Mutations in a minibinder against ribonuclease VapC

The binder covered a mostly helical surface of ribonuclease VapC from Pseudomonadota, where alanine, leucine, valine and histidine lay among charged side chains and adjoining loops. All structures and binding effects described here were computed, and none was measured.

Target sequence: MIVDTSIIVALAAREASCVWIHRAFEAHPHERLRMSWVNIAEAGMVLERATGGASVELEGALRALGVEALEVDFQILGAAIGARSRFPLNFGDCFAYAHASLRREPLMTLDEDFLSSDLQTVVHPKRWPVAERVSARKPARRKLPR

Starting binder sequence: MLDKEQLLKKLRYLEKQLEALKEYLEEEEKELKEGGGKDEDAKELIELIKKRIERVKKQIEEVKEEIKKVESQ

Backbone model:
Amino acid sequence: MIVDTSIIVALAAREASCVWIHRAFEAHPHERLRMSWVNIAEAGMVLERATGGASVELEGALRALGVEALEVDFQILGAAIGARSRFPLNFGDCFAYAHASLRREPLMTLDEDFLSSDLQTVVHPKRWPVAERVSARKPARRKLPR
Amino acid sequence: MLDKEQLLKKLRYLEKQLEALKEYLEEEEKELKEGGGKDEDAKELIELIKKRIERVKKQIEEVKEEIKKVESQ
Repeated sequence: MIVDTSIIVALAAREASCVWIHRAFEAHPHERLRMSWVNIAEAGMVLERATGGASVELEGALRALGVEALEVDFQILGAAIGARSRFPLNFGDCFAYAHASLRREPLMTLDEDFLSSDLQTVVHPKRWPVAERVSARKPARRKLPR
Repeated sequence: MLDKEQLLKKLRYLEKQLEALKEYLEEEEKELKEGGGKDEDAKELIELIKKRIERVKKQIEEVKEEIKKVESQ
């Protein structure tokens, strides 16, 4: 299963969506989690801007989830370039798409833009909604600059 | 089939994952207690983390058994 930047940022920043993410993970208990180095870098930059000390939180989240980092080769690069012109995906999303597409693996994301793609399986709250319970913690998600 | 070197690599990976999950659990349990013990989403998150810990423990035992089988050949 491929995870994108939004999943790692939400876990590391302890956002309200963490419960849904862990429920989705428990629905796929034998799936190895994989993530592009491009999305790992993006997550690190996002967390650095938010907290000023991203590396410990990022490494801890990746280790707890058992995330395998994926390399970018010319096949992945070509698929990411093609995705940019075909779908409403930002730079980082194009690499998450490319890995999921070429590996034929599900993509887990909080980003709705992937729902407009041709991926066979997107694990997203709108296609697999969390139960009605609202977090007691204040939901304070803000799209960080790219 | 994985060879012994690949199995040992997988075992170290799982052991590090288990350690990180136990730290995550401790942090979430501390926050629930400090918040008065009433956050239902935090309670559910703790239970989900515990389930994942048990699953990783089971995977560790399965890999250890596979290593024993390879060593007995």

The binder's first helix ran across target Arg63, Ala64 and Gly66 and reached Arg14, while its second lay along target Val19, His22 and Glu26. Each variant carried mutations in the binder and was compared with the reference, the best design up to that point.

Y13F removed the hydroxyl of Tyr13, which had rested against target Arg32 and Gly66, hydrogen bonding to Arg32 and the Gly66 backbone. It appeared beneficial to predicted binding and was carried forward. Phe13 kept only the Gly66 contact, suggesting that those hydrogen bonds were dispensable.

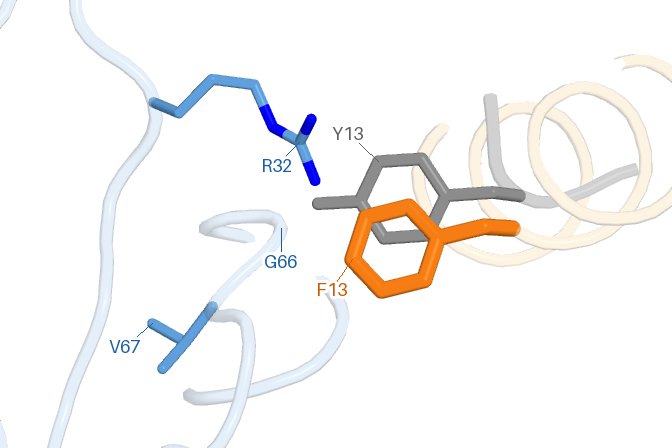
Y13F near target Arg32, Gly66 and Val67, with the old side chain gray, the new one orange and target residues blue. Only one of the repeated predictions is pictured each time, with dashes for its possible hydrogen bonds; a bond that most other predictions lack is treated as absent in the text.

Y24E and K51R were examined together. Tyr24 had packed against and hydrogen bonded to target His22, while Lys51 had grazed target Glu26. Predicted binding was unaffected, and the reference stood. Glu24 made little contact and Arg51 settled against Glu26, so a loss and a gain may have cancelled.

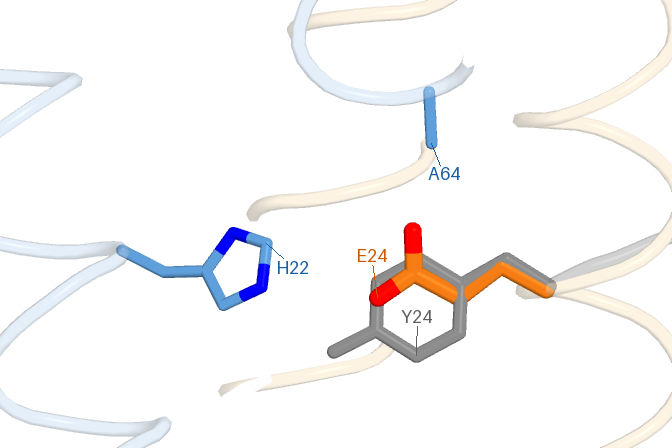
Y24E near target His22 and Ala64, with the old binder overlaid on the new pose.

Under E31A, which removed a salt bridge to target Arg14, the modelled interaction was unchanged, as was the reference. Ala31 scarcely reached Arg14, and binder Glu27 also lost its bridge there, so neither pairing seemed essential.

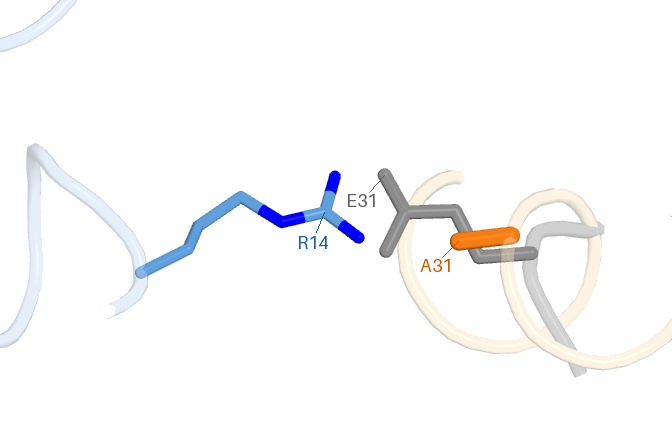
E31A beside target Arg14.

L21M and E44R replaced a leucine lying on target Ala64 and a glutamate that touched target Val19 and paired with Arg23. For this variant, predicted binding was lower, and it was dropped. Met21 still met Ala64, but binder Tyr24 lost His22. Arg44 bridged to target Glu132 while sitting near Arg23, a possible source of repulsion, although the mutations were not separated.

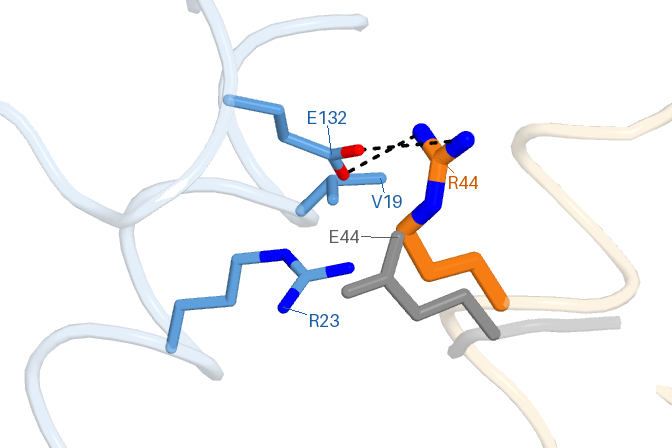
E44R with target Val19, Arg23 and Glu132.

Y24E alone replaced the ring lying against target His22. The variant was expected to bind about as tightly as the reference and was not adopted. Glu24 kept a hydrogen bond to His22, implying that the ring was not required.

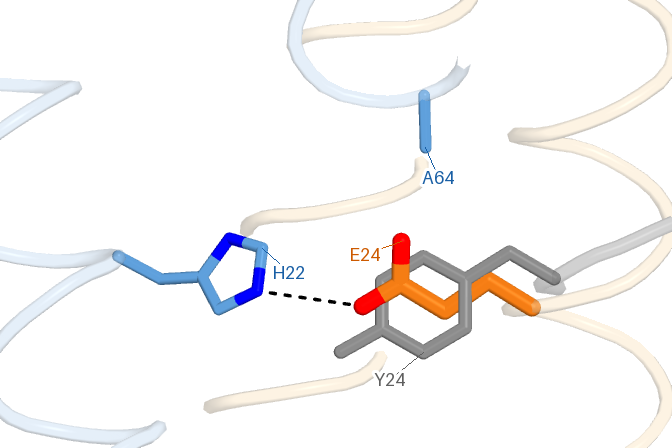
Y24E with target His22 and Ala64.

E27Y exchanged a glutamate paired with target Arg14 for an aromatic residue. It appeared inconsequential for predicted binding, leaving the reference in place. Tyr27 lay against Arg14 while binder Glu31 lost its salt bridge, perhaps an even trade of charge pairing for packing.

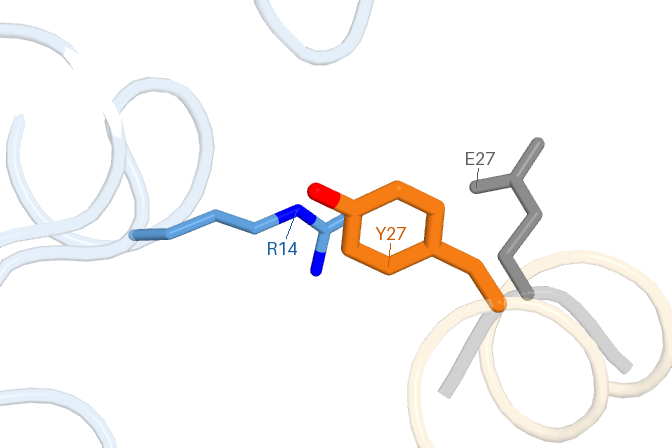
E27Y beside target Arg14.

Next came A20D, at an alanine nestled against target Arg63 and Ala64. Computed binding was greatly diminished, and the mutation was discarded. Asp20 did form a salt bridge with Arg63, but the cost of fitting a larger, charged group there and stripping away its water probably outweighed it.

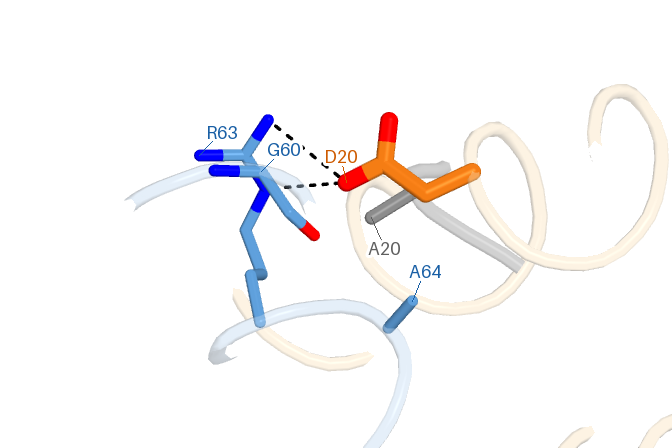
A20D with target Gly60, Arg63 and Ala64.

Q17F came with E27Q. Gln17 had hydrogen bonded to the backbone of target Ala64 and touched Gly66, and Glu27 had paired with target Arg14. The interaction was predicted to be disfavoured, and neither was kept. Phe17 covered target Ala64, Leu65 and Gly66 without the hydrogen bond, binder Leu21 lost Ala64, and Gln27 had no lasting contact. The missing backbone bond was a plausible cause, though not an isolated one.

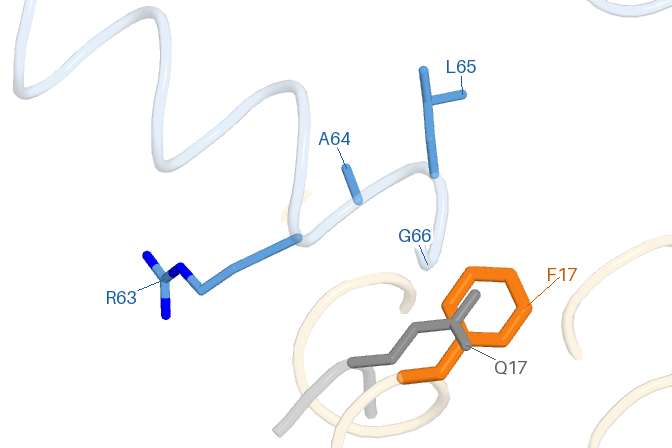
Q17F with target Arg63, Ala64, Leu65 and Gly66.

L21K put a charge where leucine had rested on target Ala64. For this variant, predicted binding was far lower, and leucine stayed. No reliable bound arrangement emerged, so contacts could not explain the result, though lysine may be poorly suited to so nonpolar a spot.

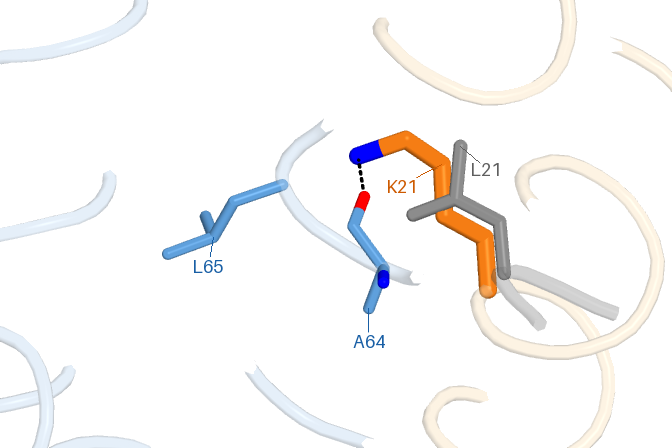
L21K near target Ala64 and Leu65.

Y24H placed a smaller ring where tyrosine met target His22. The variant was expected to bind more weakly and was set aside. His24 only brushed His22, and binder Leu48 lost contact with target Arg23. Since Y24E with K51R had loosened the His22 contact without penalty, that loss alone seemed an incomplete explanation.

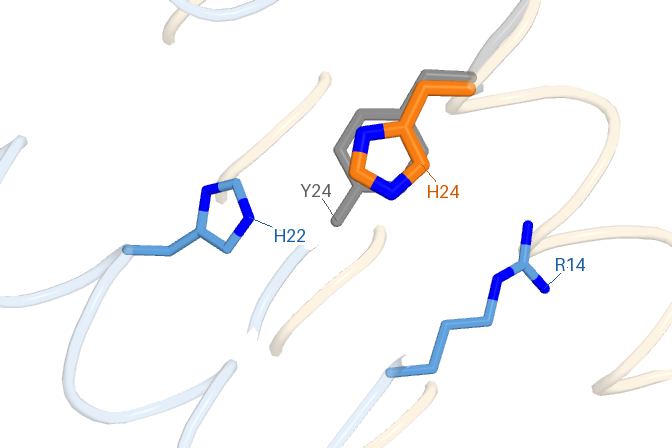
Y24H with target Arg14 and His22.

R52F replaced an arginine loosely surrounded by target Phe25, Glu26, Leu33, Ala64 and Leu65. It appeared beneficial to modelled binding and joined Y13F in the reference. Phe52 packed against Leu65, and this largely hydrophobic patch probably suited a nonpolar ring better than a charge. Binder Glu27 meanwhile lost its bridge to target Arg14.

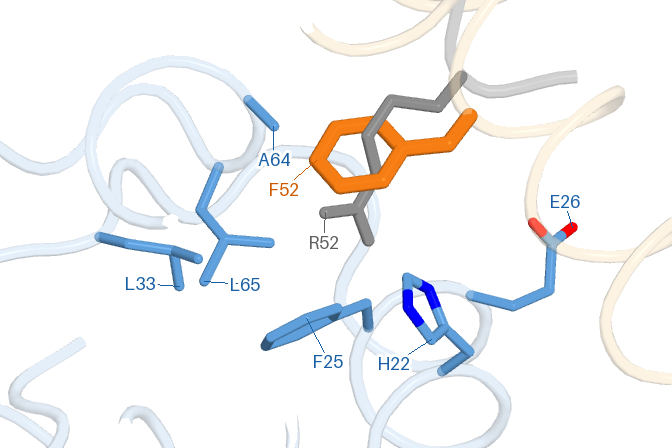
R52F among target His22, Phe25, Glu26, Leu33, Ala64 and Leu65.

E28D, which shortened an acid paired with target Arg14, was examined next. Predicted binding was diminished, and the reference stood. Asp28 kept the bridge and binder Glu27 regained its own, but binder Tyr24 shifted from target His22 to Ala64. The shorter reach may have forced a less favourable arrangement.

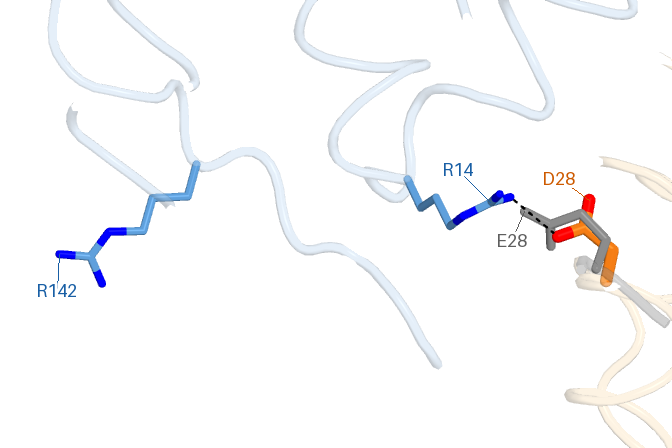
E28D with target Arg14 and Arg142.

Y24E and E27Y were then combined, replacing the tyrosine on target His22 and a glutamate now only skimming target Arg14. Under this pair the computed interaction was favoured, and both entered the reference. Glu24 formed a salt bridge with Arg14 while Tyr27 packed against it. Binder Glu31 left Arg14, and binder Glu28 paired with target Arg141. Each mutation had been neutral alone, suggesting cooperation around the arginine, although those earlier variants also lacked Phe52.

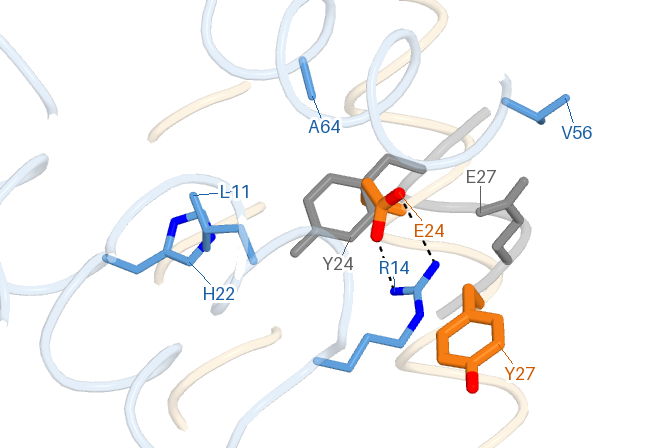
Y24E and E27Y with target Leu11, Arg14, His22, Val56 and Ala64.

Q17V replaced the glutamine bonded to the backbone of target Ala64 with a short, branched residue. Predicted binding was much lower, and glutamine was retained. The variant could not be placed on the target with confidence. Like phenylalanine, valine has no side-chain hydrogen bond donor, which may account for both results.

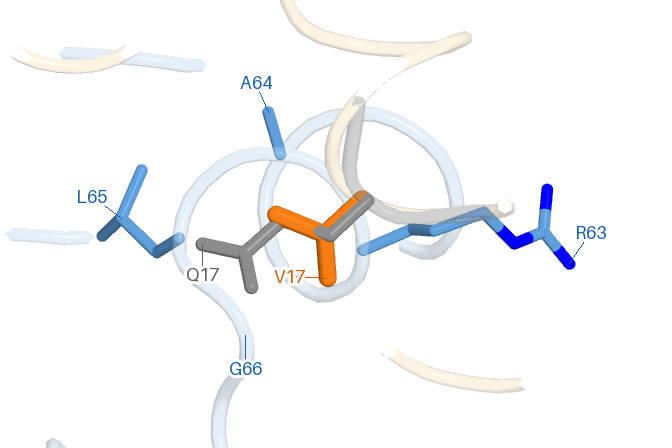
Q17V overlaid on the earlier design's pose, near target Arg63, Ala64, Leu65 and Gly66.

E31A was tried again, now that Glu31 had no persistent target partner. The variant was expected to bind just as tightly, and the reference was kept. Ala31 likewise made no stable contact, consistent with a position outside the interface.

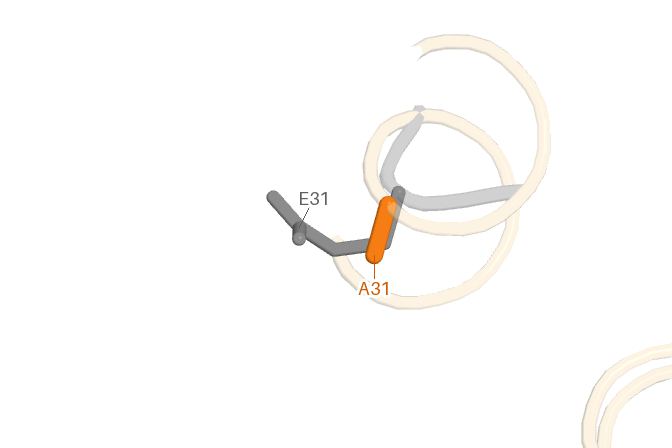
E31A, with no target residue close enough to draw.

I49T put a smaller, polar residue where isoleucine had leaned on target His22. It appeared detrimental to predicted binding and was dropped. Thr49 hardly reached His22, and binder Glu28 lost its bridge to target Arg141. Reduced nonpolar packing was a likely cause.

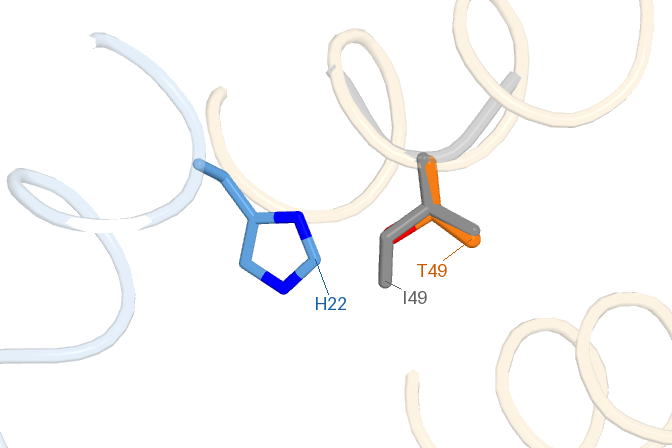
I49T beside target His22, with the old binder overlaid on the new pose.

F52H was examined at the ring that now contacted target Phe25 and Leu65. Modelled binding was diminished, so Phe52 remained. His52 made only glancing contacts with target Glu26, Ala64 and Leu65. As with arginine, a polar side chain seemed a poorer match for this patch.

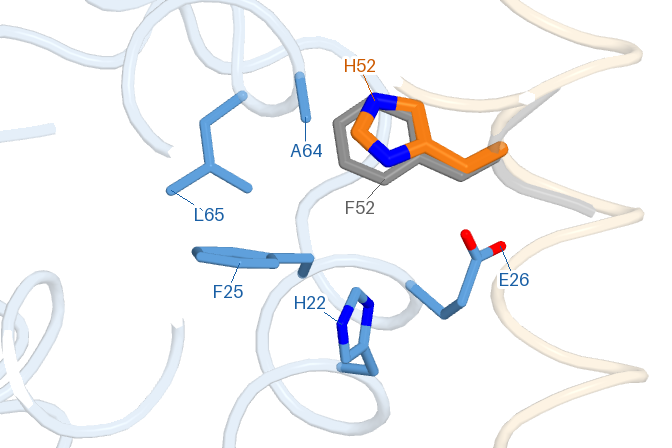
F52H with target His22, Phe25, Glu26, Ala64 and Leu65.

L21M and Y27H altered the residues lying on target Ala64 and Arg14, respectively. The predicted interaction was unaffected, and neither was adopted. Both contacts persisted, and His27 added a hydrogen bond to Arg14. Methionine thus seemed tolerable, hinting that E44R had been the liability in the earlier pair.

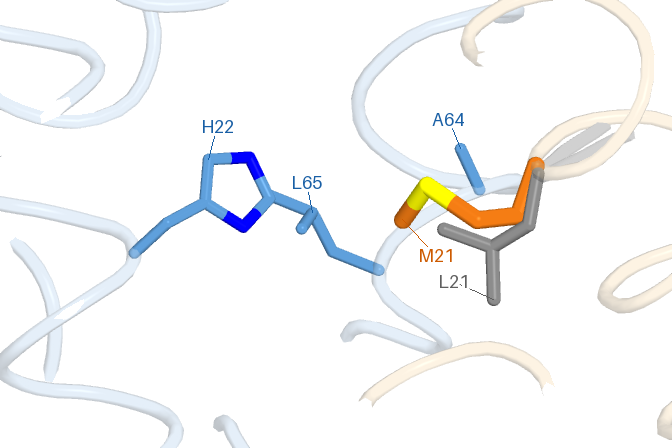
L21M with target His22, Ala64 and Leu65.

E28Q neutralised the glutamate paired with target Arg141. For this variant, predicted binding was higher, and it became the reference. Gln28 gave up the salt bridge and only grazed target Arg14, so the contacts did not explain the gain.

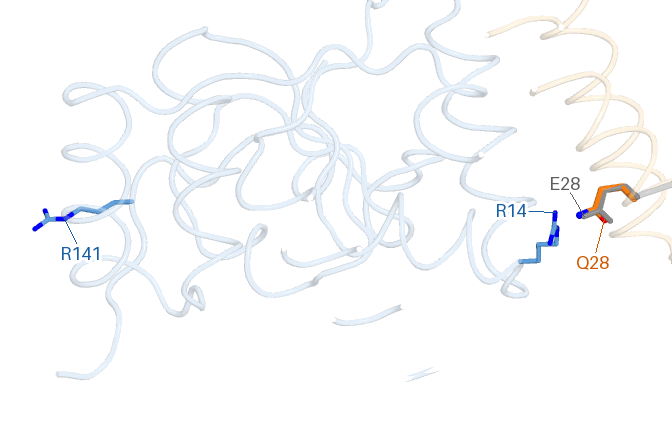
E28Q with target Arg14 and Arg141.

The best design carried Y13F, Y24E, E27Y, E28Q and R52F. It was predicted to bind far better than the starting binder, with a confidently modelled interface.

Final binder sequence: MLDKEQLLKKLRFLEKQLEALKEELEYQEKELKEGGGKDEDAKELIELIKKFIERVKKQIEEVKEEIKKVESQ

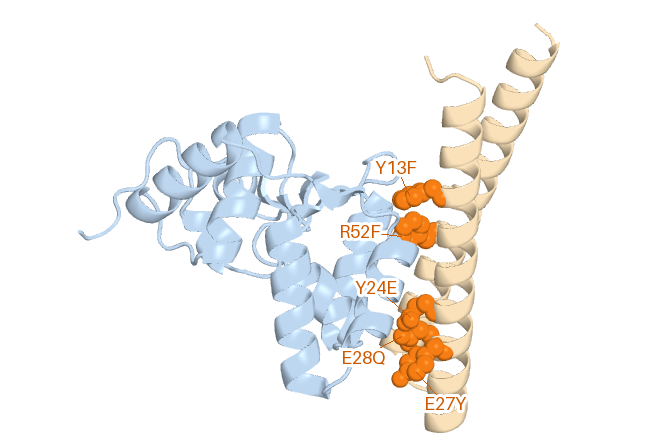
The final complex, with the target pale blue, the binder pale orange and side chains that differ from the start as orange spheres.

Along the target stretch from Arg63 to Gly66, the predictions favoured a binder with phenylalanine at 13, a glutamine at 17 bonding to the backbone of target Ala64 and Leu65, a small alanine at 20 and a nonpolar residue at 21. On the second helix they favoured hydrophobic Ile49 near target His22 and Phe52 against target Leu65. Binder Leu45 and Leu48 also packed around His22, flanked by salt bridges from binder Glu44 and Arg55 to target Arg23 and Glu26.

Around target Arg14, the preferred binder combined Glu24 and Tyr27 with a neutral Gln28, while position 31 mattered little. The predictions disfavoured aspartate at 20 or 28, lysine at 21, nonpolar replacements at 17, histidine at 24 and polar residues at 49 or 52. An added salt bridge was, by itself, a poor guide to better predicted binding.